Client: My target is a thioesterase from Pseudomonadota: MNLYLRLLITLLRTWFKPAIRIGDSIELDLRVWPNDLDINGHMNNGRYLTILDLALIDYMARAGLLKLALKKGWRPVLGASMLNYRKALKPFARYRLRFTLVCWDERWSYMKFEFLCGETVMAAGQSKGVILSRRGVVPSHDLYQALGHTGAAPDIPDAIRAWQEAERLMTLA

The starting design is a 64-residue minibinder: GPREDLLAAMAALYDWMRANPDYKMFPGLEDEYNPKAFEEHRELMFGVFKAFGDFVPAVREAAQ

Here is the predicted structure of the unmutated complex.
Amino acid sequence: MNLYLRLLITLLRTWFKPAIRIGDSIELDLRVWPNDLDINGHMNNGRYLTILDLALIDYMARAGLLKLALKKGWRPVLGASMLNYRKALKPFARYRLRFTLVCWDERWSYMKFEFLCGETVMAAGQSKGVILSRRGVVPSHDLYQALGHTGAAPDIPDAIRAWQEAERLMTLA
Amino acid sequence: GPREDLLAAMAALYDWMRANPDYKMFPGLEDEYNPKAFEEHRELMFGVFKAFGDFVPAVREAAQ
Repeated sequence: MNLYLRLLITLLRTWFKPAIRIGDSIELDLRVWPNDLDINGHMNNGRYLTILDLALIDYMARAGLLKLALKKGWRPVLGASMLNYRKALKPFARYRLRFTLVCWDERWSYMKFEFLCGETVMAAGQSKGVILSRRGVVPSHDLYQALGHTGAAPDIPDAIRAWQEAERLMTLA
Repeated sequence: GPREDLLAAMAALYDWMRANPDYKMFPGLEDEYNPKAFEEHRELMFGVFKAFGDFVPAVREAAQ
């Protein structure tokens, strides 16, 4: 089944799932299909990042961000991702994709994710993105206020602070 | 009815995606912005949302 059909099915299923708040975790139950495989017969390393689109659309729909973005003409754009591969996902393996929008700074929204078989983490990583309007980057305050968030932004976890520092150091080279 | 409208909206979006195979719903910063493609996709997404909203109430009514 191609990725676009999987996205549409994932989107339609959200009508039968509970709404979520930013900071909640979701899990998708997924399977490795033949077109996800590389020449070695395991899930292609780049395919993990394209599979994340399924979690993104589920999360955005259930958090109310997808409808808001469509109304405002807002574009979600990915800035960077990192992913650690621990164990290969074999053909037809059932796995869960756990996904959380964790925190934000003035512009960037940060997400974490895990690919799980049972209790075993097969791969894990972090992503960051922005929302673009016709006038440029939507400030996080405006984005999360429009989603109904009140109060202070969440504390930024150590793993994300370390990633921010690593990115800063990469630009000094 | 609502079922047929939903199927038509989904088919229209799917046909558009087949005709626009390089379009990304979640692009990276390095991808060129195509405003025409964005607006066409956005309109098709509105169509799906409307049709599905109409379908869900009809399904709920039928279930009693």

How does it sit?

Consultant: All structures and binding changes here come from a computational model judging predicted interfaces, not from measurement. The binder's first helix lies against target Tyr4, Leu8 and Leu12. In the following loop, binder Phe26 nestles among target Asp53, Leu56, Ile57, Met60 and Pro76, while binder Pro27 and Leu29 form backbone hydrogen bonds with target Leu78. The second helix runs from target Arg75 and Arg134, past Leu70, to Trp15 and Phe16. This design is our initial reference.

Client: What does mutating binder Phe49 to Val do?

Consultant: Phe49, in the second helix, touches target Leu11, Leu66 and Leu70. The variant ranks higher and becomes the reference. Valine meets target Trp15 instead, so a compact side chain may fit more comfortably between these target helices.

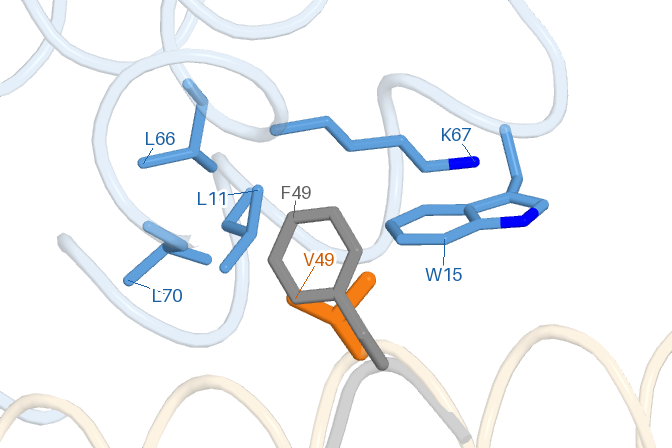
Phe49 to Val near target Leu11, Trp15 and Leu70, with the old side chain gray, the new one orange and target residues blue. In every panel, a dashed line is a polar contact in that particular model; the description keeps to bonds found in a majority of the models.

Client: And binder Phe52 to Leu, a turn along?

Consultant: The ring rests on target Leu12, Trp15 and Phe16. Leucine outperforms it in silico and is carried forward. It keeps target Leu12 and Trp15, while binder Tyr14 gains contacts with target Asn2, Tyr4 and Leu5, and binder Leu13 and His41 lose target Tyr4. The smaller residue probably lets the helices settle differently.

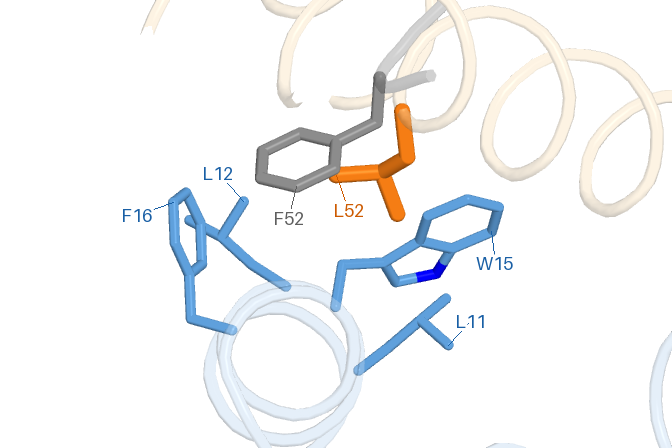
Phe52 to Leu, with target Leu11, Leu12, Trp15 and Phe16.

Client: How about binder Tyr14 to Ile, in the first helix?

Consultant: Tyr14 hydrogen-bonds to target Asn2 and touches Tyr4, Leu5 and Leu8. The trial ranks about level with the reference, so tyrosine stays. Isoleucine retains only target Leu5 and Leu8, suggesting that the hydrogen bond is dispensable.

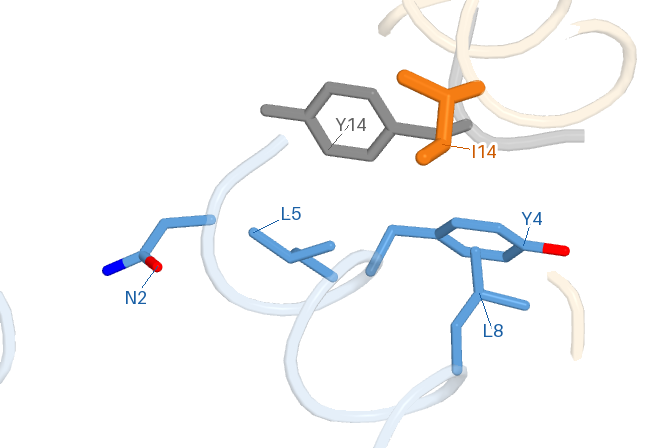
Tyr14 to Ile, with target Asn2, Tyr4, Leu5 and Leu8.

Client: What happens with binder Tyr33 to Phe?

Consultant: This loop residue leans on target Arg75. Predicted binding is essentially unchanged, and the reference stands. Phenylalanine makes the same contact, so the hydroxyl seems to add little.

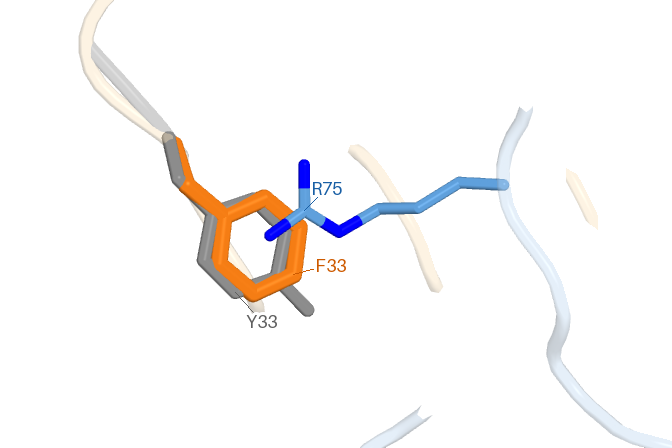
Tyr33 to Phe beside target Arg75.

Client: And the opposite swap, binder Phe46 to Tyr?

Consultant: Phe46 sits in the second helix against target Leu70. The two designs rank alike, and phenylalanine remains. Tyrosine only grazes that leucine, which hints that close packing here is not critical.

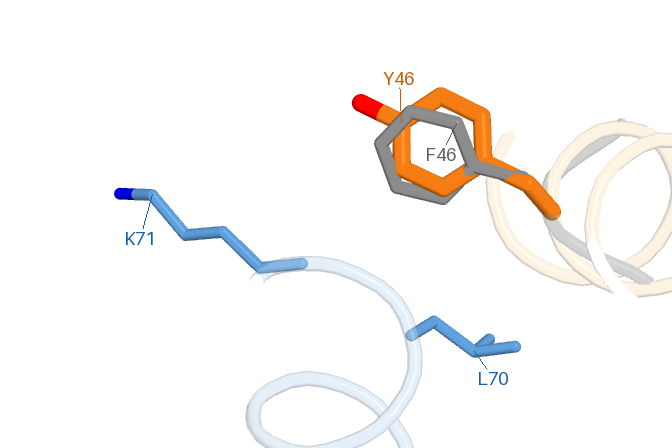
Phe46 to Tyr, with target Leu70 and Lys71.

Client: What about binder Gly53 to Asp?

Consultant: This second-helix glycine makes only faint contact with target Trp15. The mutant is a better predicted binder and becomes the reference. Aspartate hydrogen-bonds to target Trp15 and forms a salt bridge with target Lys67. Binder Met10 also gains target Leu8, and binder Met17 gains target Leu7 and a backbone hydrogen bond to target Tyr4. The new polar pairings are the likely reason, though replacing flexible glycine may also steady the helix.

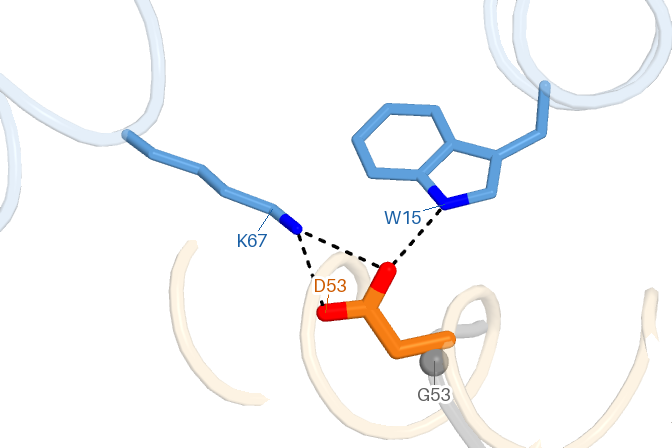
Gly53 to Asp, with target Trp15 and Lys67.

Client: How does binder Leu29 to Gln fare in the loop?

Consultant: Leu29 touches target Val77 and Gly79, besides its backbone bond to Leu78. The ranking hardly moves, so leucine is kept. Glutamine loses target Val77 but holds the rest, and binder Phe26 picks up target Leu78. The backbone pairing, which either residue can supply, may matter more than the side chain.

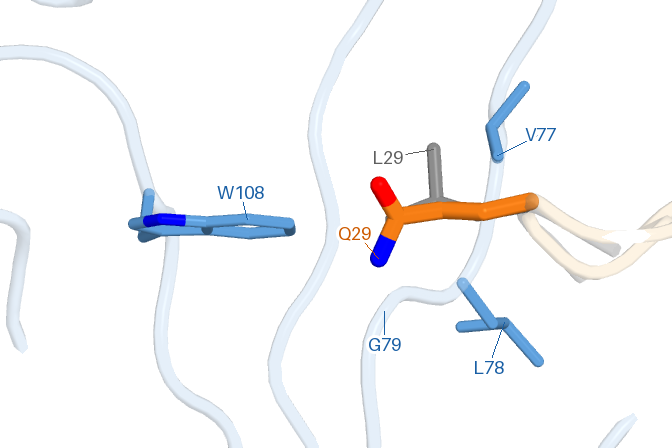
Leu29 to Gln, with target Val77, Leu78, Gly79 and Trp108.

Client: What follows from binder Leu52 to Thr?

Consultant: In the reference, Leu52 contacts target Leu11, Leu12 and Trp15. Threonine underperforms in silico and is dropped. It still reaches target Leu12 and Trp15, but not Leu11. Among other shifts, binder Tyr14 loses its packing against target Tyr4 and Leu5. A short, polar side chain probably suits this greasy patch poorly, despite some new contacts elsewhere.

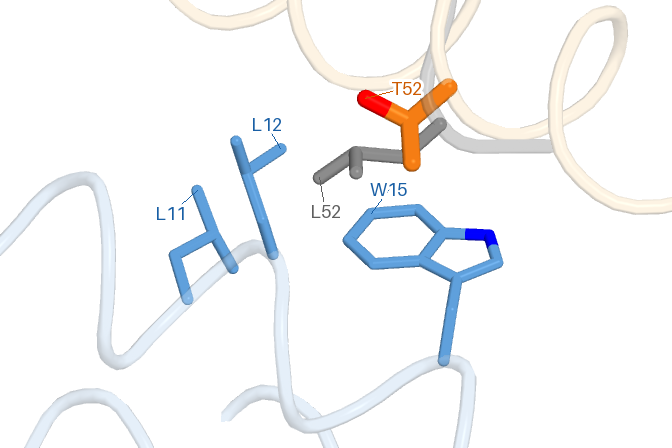
Leu52 to Thr, with target Leu11, Leu12 and Trp15.

Client: And binder Phe46 to Leu?

Consultant: The ring's partner is again target Leu70. This is a comparable predicted binder, leaving the reference in place. Leucine preserves the contact, while binder Met45 gains target Leu66 and binder Val49 loses target Leu70. An aromatic ring appears unnecessary here.

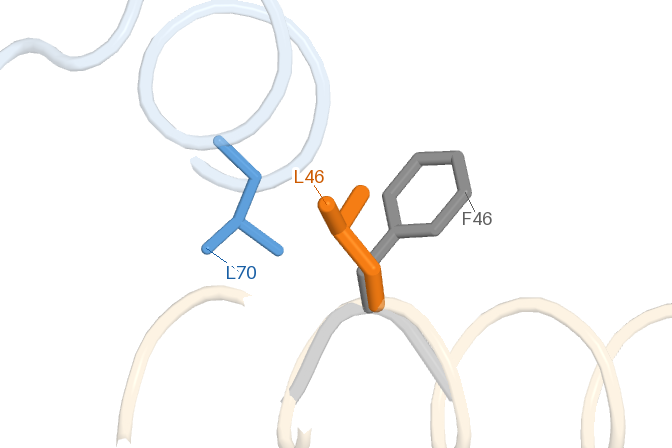
Phe46 to Leu beside target Leu70.

Client: What does binder Glu39 to Asp do?

Consultant: Glu39, early in the second helix, forms a salt bridge with target Arg134. The variant ranks about the same and is not adopted. The shorter aspartate has no lasting target contact, so the bridge seems to contribute little.

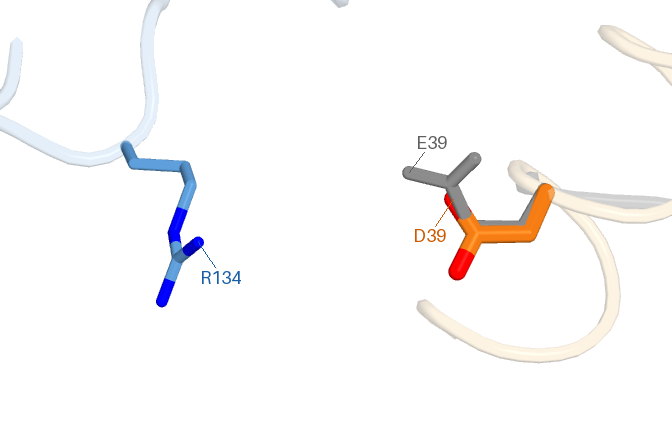
Glu39 to Asp, with target Arg134.

Client: And binder Arg60 to Lys, at that helix's other end?

Consultant: Arg60 hydrogen-bonds to the backbone of target Phe16. Neither version clearly outperforms the other in silico, so arginine stays. Lysine merely brushes that residue, suggesting that this peripheral bond is optional.

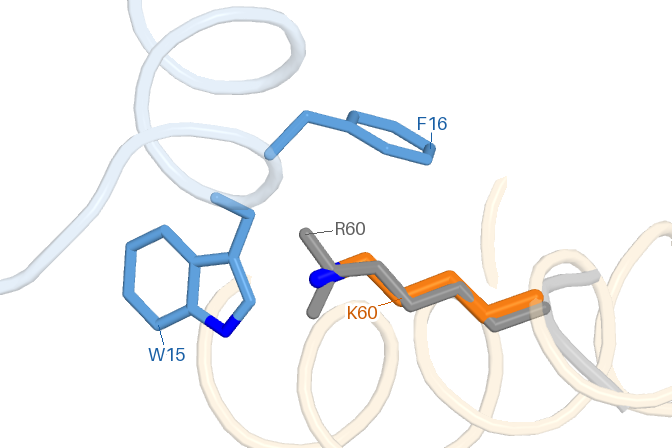
Arg60 to Lys, with target Trp15 and Phe16.

Client: How about binder Met10 to Phe?

Consultant: Met10, in the first helix, lies against target Leu8. The result is a similar rank and an unchanged reference. Phenylalanine reaches target Leu12 as well, but binder Met17 loses target Leu8 and binder Val49 loses target Leu70. Gains and losses may cancel.

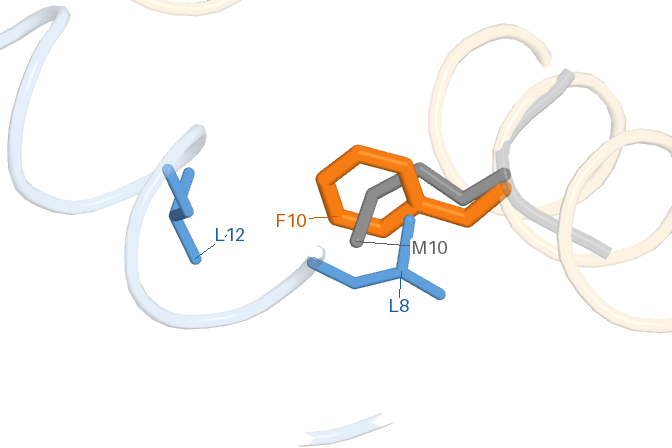
Met10 to Phe, with target Leu8 and Leu12.

Client: What happens with binder Arg42 to Val?

Consultant: From the second helix, Arg42 hydrogen-bonds to the backbone of target Leu70 and Lys71, touches Leu70 and Gly73, and lies near the similarly charged target Arg134. The mutant ranks far lower and is set aside. Valine contacts target Leu66 and Leu70, and the binder shifts: its loop gains contacts with target Arg75, while its Tyr14 loses target Asn2 and Tyr4. Arginine likely anchors the pose by capping the end of a target helix, which valine's side chain cannot do.

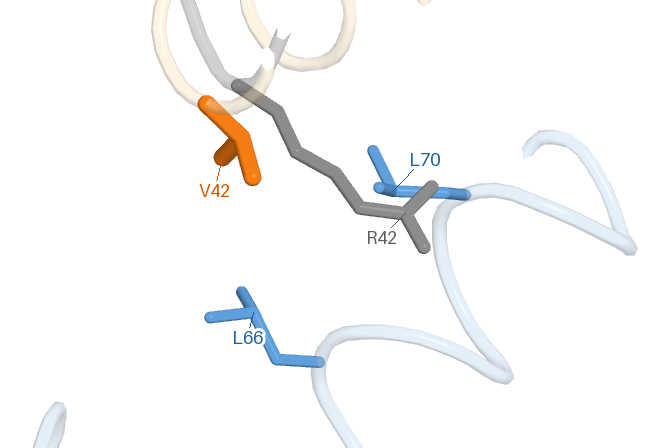
Arg42 to Val near target Leu66 and Leu70, with the old binder overlaid on the new pose.

Client: And binder Arg42 to Met?

Consultant: This replaces the same arginine, bonded to target Leu70 and Lys71, with a long, uncharged side chain. It gives a far poorer predicted binder, so arginine remains. Methionine also settles on target Leu66 and Leu70, and the pose shifts with similar gains and losses. Length and hydrophobic contact apparently cannot substitute for those hydrogen bonds.

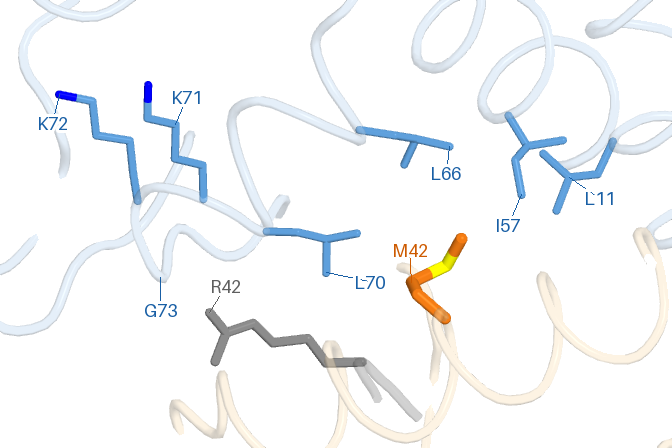
Arg42 to Met, with target residues including Leu66, Leu70, Lys71 and Gly73.

Client: What about binder Leu13 to Met?

Consultant: Leu13 meets target Leu8 from the first helix. In silico the mutation makes little difference, and it is not kept. Methionine holds that contact, although binder Met17 loses target Leu7 and its bond to target Tyr4. Either hydrophobic residue seems adequate.

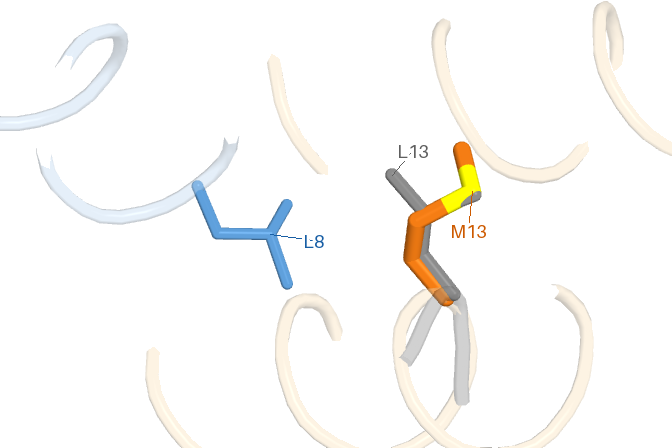
Leu13 to Met beside target Leu8.

Client: And binder Glu39 to Asn?

Consultant: This removes the charge that pairs with target Arg134. The trial ranks alongside the reference, which keeps glutamate. Like aspartate, asparagine finds no stable partner on the target, again implying that the salt bridge is expendable.

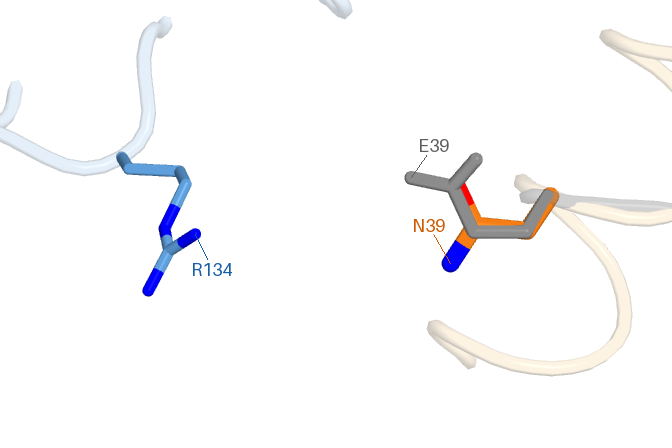
Glu39 to Asn, with target Arg134.

Client: Which design comes out best overall?

Consultant: The one combining Phe49 to Val, Phe52 to Leu and Gly53 to Asp. It ranks far higher than the start, and its interface is predicted with confidence.

Its sequence is: GPREDLLAAMAALYDWMRANPDYKMFPGLEDEYNPKAFEEHRELMFGVVKALDDFVPAVREAAQ

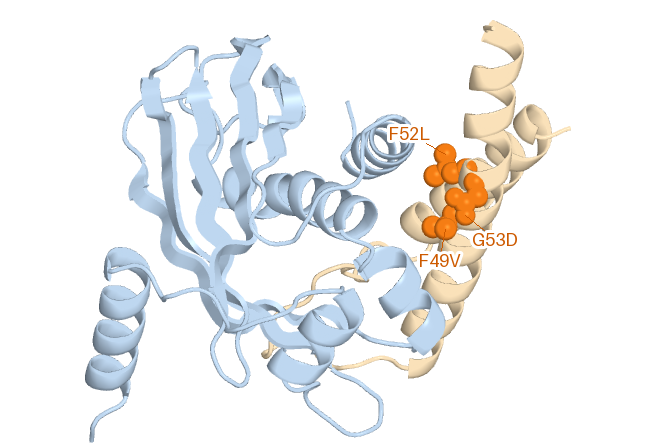
The whole final complex, with the target pale blue, the binder pale orange and side chains that differ from the start as orange spheres.

Client: So what does this target want from a binder?

Consultant: The predictions favor arginine at binder position 42, bonding to the backbone of target Leu70 and Lys71. Around target Trp15, they favor modest aliphatic side chains, valine at binder position 49 and leucine at 52, with aspartate at 53 to engage that tryptophan and target Lys67.

Binder Phe26 and the loop's backbone pairing with target Leu78 persist in the best design, though no trial tests their removal. Binder positions 10, 13, 14, 33 and 46 accept the other largely hydrophobic residues tried, while 29, 39 and 60 tolerate the polar replacements tried. What the predictions disfavor in the binder is bulky phenylalanine at 49 or 52, small polar threonine at 52 and, above all, trading Arg42's hydrogen bonds for hydrophobic contact alone.